The target is a bacterial RES family NAD+ phosphorylase, or possibly one domain of it. The site of interest combines a largely hydrophobic patch of strands, a helix bearing charged side chains, and neighbouring loops.

Target sequence: MVKLPKSPGIRRMREEGAEETVLREGTLLFRVFFQGGEHPVAWDELRSFGPLTSARFDHHPSPQRDHPDLGILYGAREVKTCVAEVFQQTRNINLRRRGPWLAGFELARDVRLLDLLGRWPTRMGASTEISSGRRSVVRGWSKDIHAAYPQLHGVLYGSSMNAYREAVALYERGASALPTRPVLHEPLTHPGLRDDLERFKDDLGFGLIP

The starting binder is an antibody Fv: VH: QVQLQESGPGLVKPSETLSLTCTVSGFSISRSHVHWVRQAPGKGLEWLGVILSSGSTYYNTPFTSRLTISVDTSKNQFSLKLSSVTAADTAVYYCARFDGVGYDHWGQGTLVTVSS VL: EIVLTQSPDFQSVTPKEKVTITCRASQSFSLLMHWYQQKPDQSPKLLIKHKYSSQSGIPSRFSGSGSGTDFTLTINSLEAEDAATYYCQQRKDMPYTFGQGTKLEIK

Binder residues carry H: for the heavy chain or L: for the light chain and are numbered sequentially along each; target residues have no prefix. Every structure and binding outcome here comes from computation, not measurement.

## Candidate 1: L:Ser28

L:serine 28 to tyrosine, when placed in the starting design, shifts predicted binding very unfavorably. The serine, in CDR-L1, hydrogen-bonds to Arg199 on the helix. Tyrosine instead rests against Arg199 and Phe200, while L:Ser30 switches its hydrogen bond from Arg199 to Asp196. The new packing seems a poor substitute for polar links to the arginine.

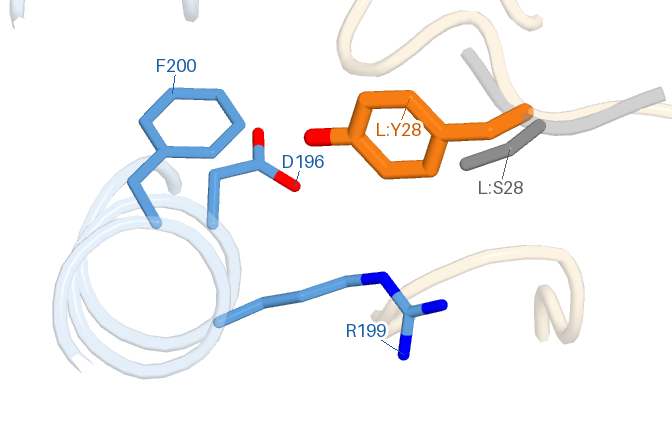
L:serine 28 to tyrosine, with the old side chain gray, the new one orange, and target residues Asp196, Arg199 and Phe200 blue. Each close-up shows one of several predicted models, with close polar atoms joined by dashes; the text follows the consensus of the predictions, so the two can differ.

## Candidate 2: H:Ser56 and L:Leu31

With H:serine 56 to aspartate and L:leucine 31 to lysine, the binder is predicted to bind far less avidly. Originally the serine hydrogen-bonds to Arg24, and the leucine lies against Leu193 and Asp196. The variant cannot be placed reliably on the target, so its contacts are unknown, and neither mutation can be blamed alone.

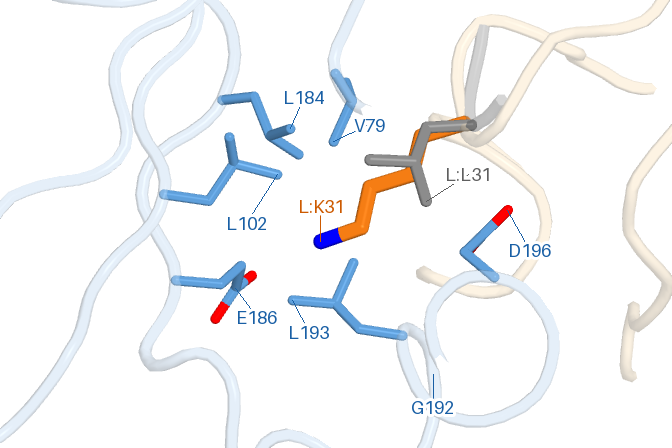
L:leucine 31 to lysine, overlaid on the earlier design's pose, near Leu184, Leu193 and Asp196.

## Candidate 3: L:Arg91

If L:arginine 91 is changed to serine, binding is predicted to be better. This CDR-L3 arginine forms a salt bridge with Glu106, whereas serine has no lasting target contact. Elsewhere, H:Ser53 gains a hydrogen bond to Glu25, but other contacts disappear, so the contacts do not readily explain the gain. This candidate becomes the running best.

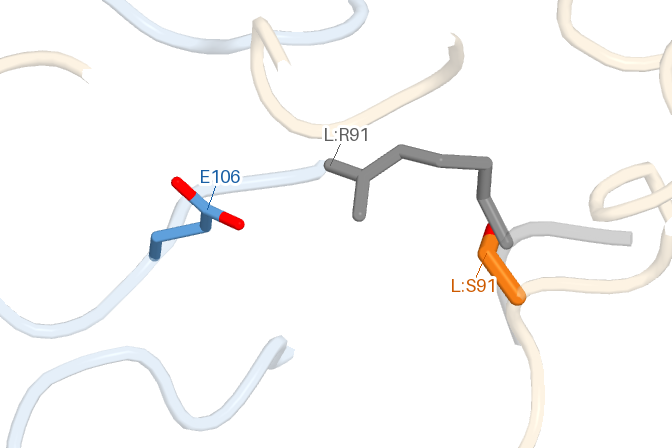
L:arginine 91 to serine, shown with Glu106.

## Candidate 4: L:Leu31

L:leucine 31 to alanine, when placed in the running best, leaves predicted binding about where it was. Leucine's contact with Leu193 gives way to a glancing one with Leu184, suggesting that its full bulk is dispensable. The mutation is not kept.

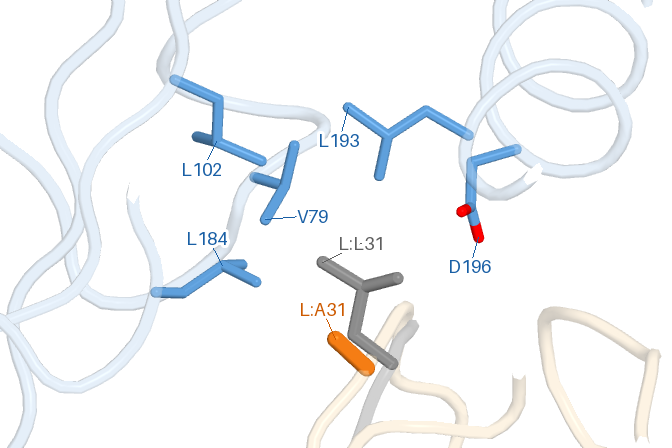
L:leucine 31 to alanine, among Val79, Leu184 and Leu193.

## Candidate 5: L:Ser30

With L:serine 30 to glutamine, the binder is expected to bind much as before. Serine touches Val79 and hydrogen-bonds to Arg199. The longer glutamine bonds to the backbone of Val79 and Lys80 and lies against Val79 and Phe200, but Arg199 loses its bonds to both this position and L:Ser28. Gains and losses appear to cancel, and serine stays.

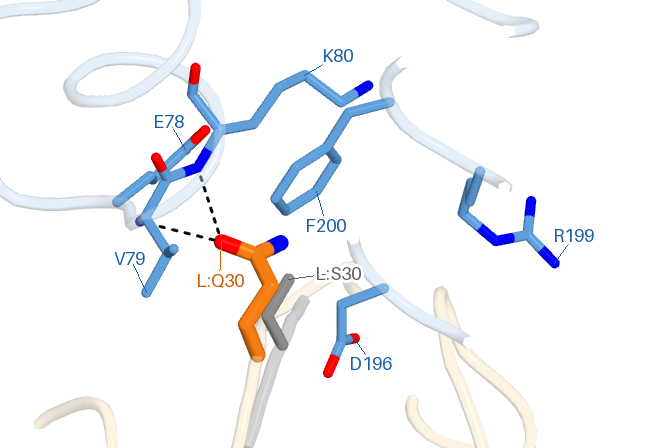
L:serine 30 to glutamine, beside Val79, Lys80, Arg199 and Phe200.

## Candidate 6: L:Leu31

If L:leucine 31 becomes glutamine, binding is expected to be much poorer. Leucine sits against Leu193, while the variant has no dependable modelled placement. Since alanine is tolerated, the probable problem is a polar amide among hydrophobic side chains.

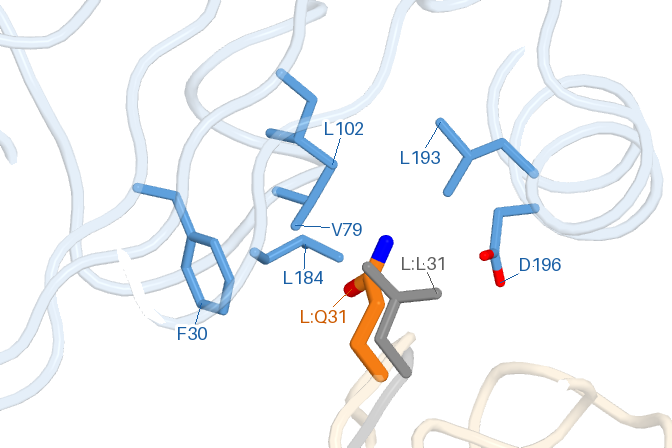
L:leucine 31 to glutamine, with Val79, Leu102, Leu184 and Leu193.

## Candidate 7: L:Met94

L:methionine 94 to tyrosine, added to the running best, shifts predicted binding favorably. Methionine makes no consistent contact, but tyrosine reaches from CDR-L3 to Gly26, and H:Ser56 gains contacts with neighbouring Glu25. Glycine leaves its backbone accessible, which plausibly suits a flat ring. The mutation is carried forward.

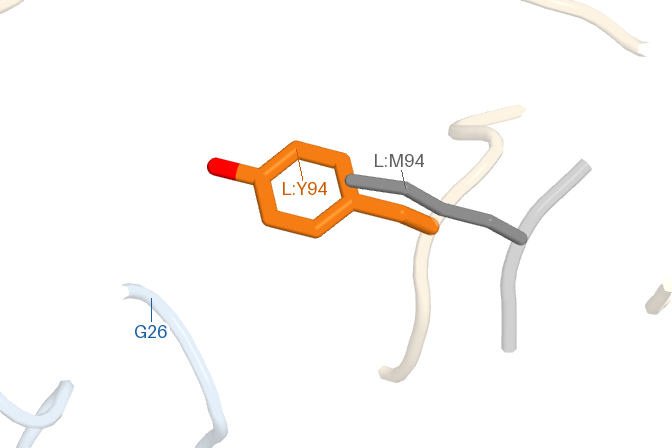
L:methionine 94 to tyrosine, next to Gly26.

## Candidate 8: H:Ser54

With H:serine 54 to asparagine, the binder is expected to bind far less avidly. This CDR-H2 serine holds Glu25 through both backbone and side-chain hydrogen bonds. Asparagine bonds to Asp110 instead, and H:Leu52, H:Ser53 and H:Ser56 each lose a contact with Glu25. The small serine probably lets the whole loop fit around the glutamate.

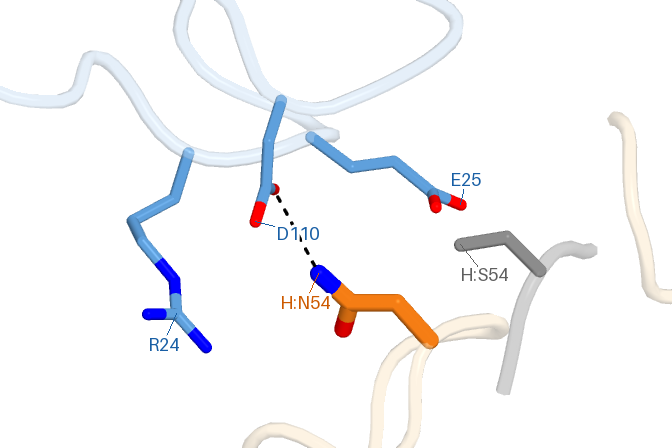
H:serine 54 to asparagine, with Arg24, Glu25 and Asp110.

## Candidate 9: H:Tyr58

If H:tyrosine 58 is changed to asparagine, binding is predicted to be poorer. In the running best, the tyrosine leans on Arg24 and hydrogen-bonds to the Glu25 backbone. Asparagine, apparently too short, keeps neither contact, and H:Ser56 and H:Thr57 also lose links to this target loop.

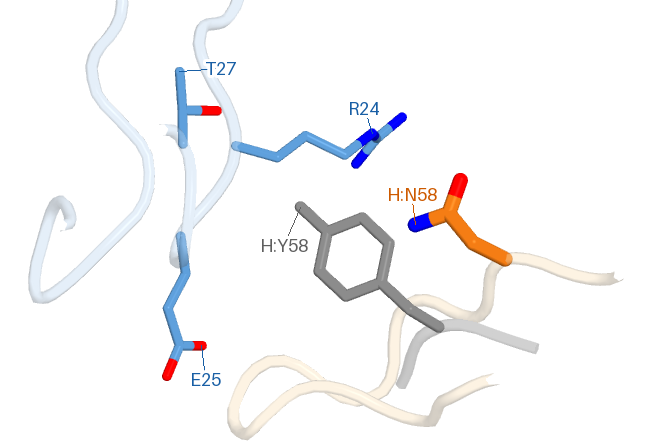
H:tyrosine 58 to asparagine, near Arg24, Glu25 and Thr27.

## Candidate 10: H:Tyr58

H:tyrosine 58 to glutamine, when placed in the running best, shifts predicted binding very unfavorably. Glutamine only grazes Arg24 and lacks the bond to the Glu25 backbone, while L:Tyr94 comes off Gly26. A longer amide, it seems, cannot stand in for the ring either.

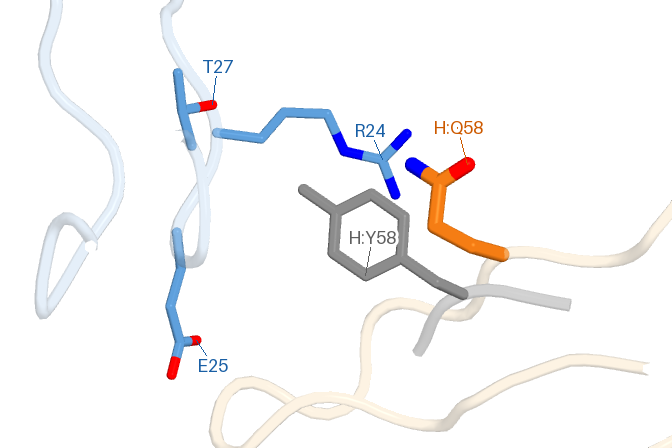
H:tyrosine 58 to glutamine, near Arg24, Glu25 and Thr27.

## Candidate 11: H:Tyr58

With H:tyrosine 58 to aspartate, the binder is expected to bind far less avidly. Aspartate forms a salt bridge with Arg24, but the ring's packing and the hydrogen bond vanish, as do H:Ser56's contacts with Glu25. All three replacements suggest that tyrosine's shape and reach matter here, more than a complementary charge does.

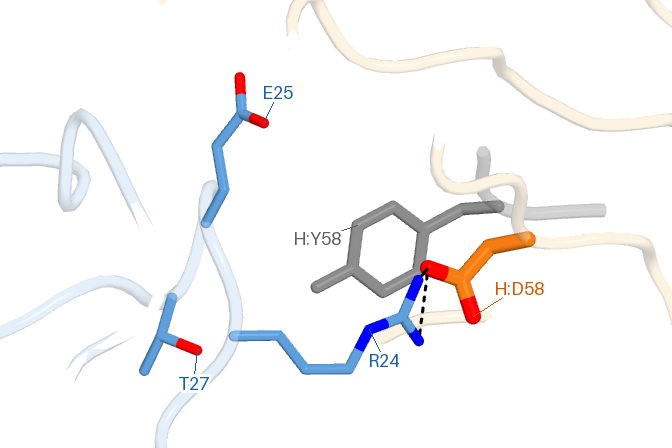
H:tyrosine 58 to aspartate, near Arg24, Glu25 and Thr27.

## Candidate 12: H:Leu52 and L:Leu32

If H:leucine 52 to phenylalanine and L:leucine 32 to phenylalanine are made together, binding is predicted to be better. H:Phe52 keeps leucine's contact with Glu25 and adds Gly26. L:Phe32 keeps Leu28 and Phe30 and extends to Val183 and Leu184. Broader packing may outweigh the loss of several CDR-H2 hydrogen bonds to Glu25, although neither ring's share can be isolated. Both join the running best.

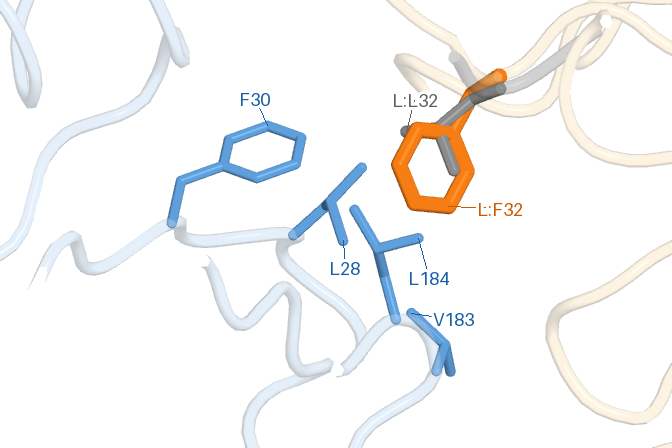
L:leucine 32 to phenylalanine, with Leu28, Phe30, Val183 and Leu184.

## Candidate 13: L:Ser30

L:serine 30 to tyrosine, placed in the running best, shifts predicted binding unfavorably. Serine now touches Val79 and hydrogen-bonds to both Asp196 and Arg199. Tyrosine exchanges these for packing against Asp196, Arg199 and Phe200. Because the tolerated glutamine still makes hydrogen bonds, their absence is a plausible cause.

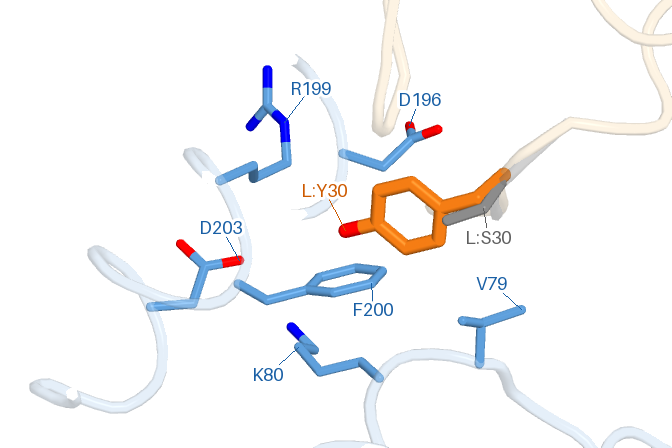
L:serine 30 to tyrosine, beside Val79, Asp196, Arg199 and Phe200.

## Candidate 14: H:Phe98 and L:Ser91

With H:phenylalanine 98 to tyrosine and L:serine 91 to tyrosine, the binder is predicted to bind less avidly. Either ring at H:98, in CDR-H3, merely brushes Glu106. L:Tyr91 settles against Leu28, which serine hardly reaches, and L:Lys92 loses its bond to the Arg77 backbone. With hydrogen bonds also gained elsewhere, the contacts give no clear explanation, and neither mutation is kept.

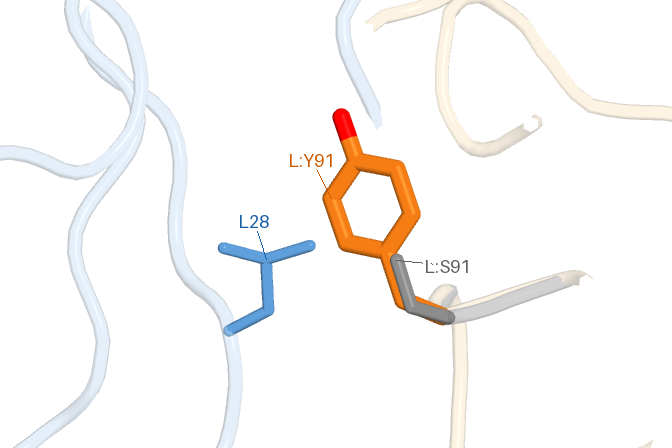
L:serine 91 to tyrosine, next to Leu28.

## Candidate 15: L:Ser30 and L:Lys51

If L:serine 30 to phenylalanine and L:lysine 51 to asparagine are both made, binding is expected to be much poorer. Phenylalanine trades serine's hydrogen bonds for wide contact that includes Phe30, Val79, Leu102 and Leu193. Asparagine gives up lysine's salt bridge with Asp196 and its bond to the Gly192 backbone. Framework residue L:Ser67 also releases Asp196 and Arg199. Together, the mutations appear to dismantle the polar network along the helix.

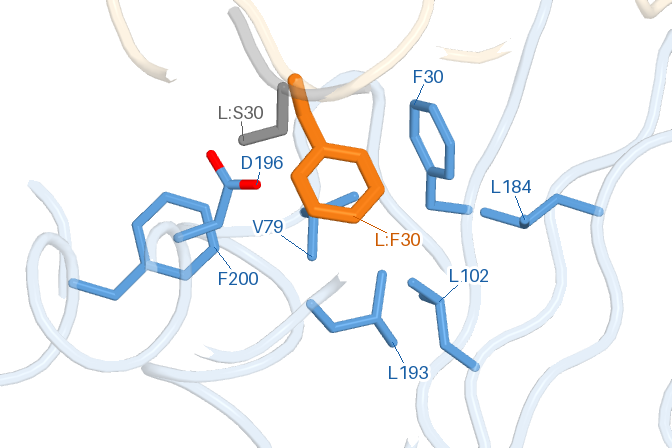
L:serine 30 to phenylalanine, among Phe30, Val79, Leu102, Leu193 and Phe200.

## Candidate 16: L:Lys51

L:lysine 51 to alanine, when placed in the running best, shifts predicted binding unfavorably. Alanine holds neither Gly192 nor Asp196, and the binder moves on the target, losing even the distant bond from H:Ser56 to Arg24. This suggests that the CDR-L2 lysine helps set the binder's orientation.

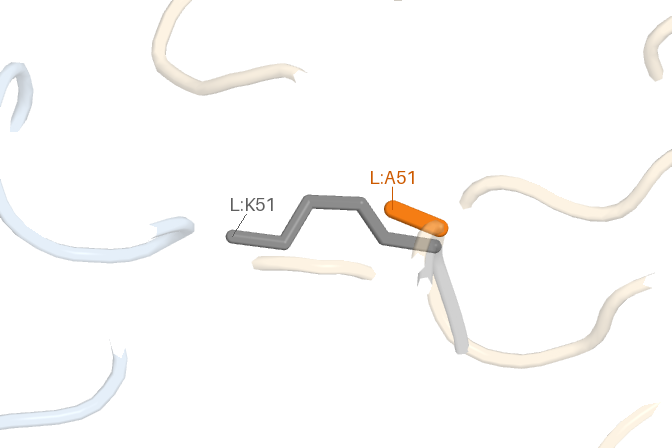
L:lysine 51 to alanine, with the old binder overlaid on the new pose and no target residue near enough to draw.

## Candidate 17: L:Leu31

With L:leucine 31 to tyrosine, the binder is expected to bind less avidly. Tyrosine retains the contact with Leu193 and adds Leu184, but L:Ser67 no longer rests against Asp196. A large ring with a polar tip may fit poorly where leucine and alanine are accepted, so leucine stays.

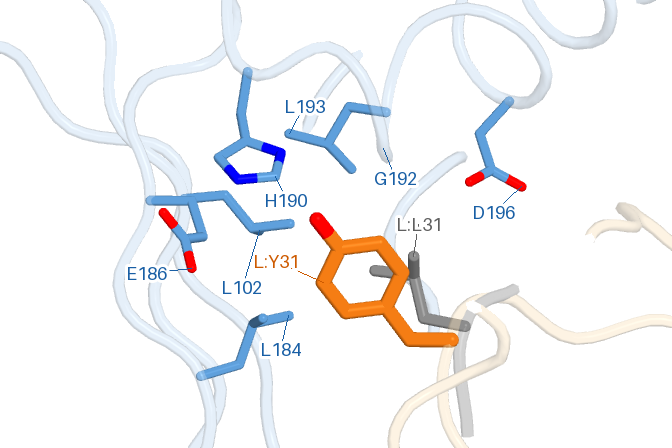
L:leucine 31 to tyrosine, with Leu184, Leu193 and Asp196.

## What the target wants

The best design overall is candidate 12, predicted to bind far better than the start. It carries H:Phe52, L:Phe32, L:Ser91 and L:Tyr94.

Its sequence: VH: QVQLQESGPGLVKPSETLSLTCTVSGFSISRSHVHWVRQAPGKGLEWLGVIFSSGSTYYNTPFTSRLTISVDTSKNQFSLKLSSVTAADTAVYYCARFDGVGYDHWGQGTLVTVSS VL: EIVLTQSPDFQSVTPKEKVTITCRASQSFSLFMHWYQQKPDQSPKLLIKHKYSSQSGIPSRFSGSGSGTDFTLTINSLEAEDAATYYCQQSKDYPYTFGQGTKLEIK

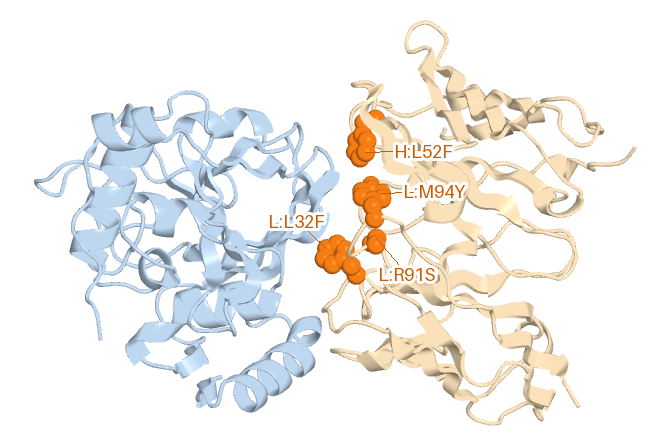
The whole final complex, with the target pale blue, the binder pale orange, and side chains that differ from the start as orange spheres.

Around Arg24, Glu25 and Gly26, the predictions favor aromatic rings alongside a small hydrogen-bonding residue: tyrosine at H:58 and L:94, and serine at H:54. Phenylalanine at H:52 is favored jointly with phenylalanine at L:32, which covers the hydrophobic strands. At L:91, serine is preferred to arginine.

Along the helix, the predictions favor polar partners for Asp196 and Arg199: lysine at L:51 and serines at L:28 and L:30, supported by L:Ser67, with glutamine tolerated at L:30. Beside Leu193, L:31 suits a modest nonpolar side chain such as leucine or alanine.

The predictions argue against aromatic rings at L:28 and L:30, polar or bulky residues at L:31, asparagine at H:54, and giving up H:Tyr58 or L:Lys51. Added bulk tends to be favored where it extends packing, and disfavored where it displaces hydrogen bonds to the helix.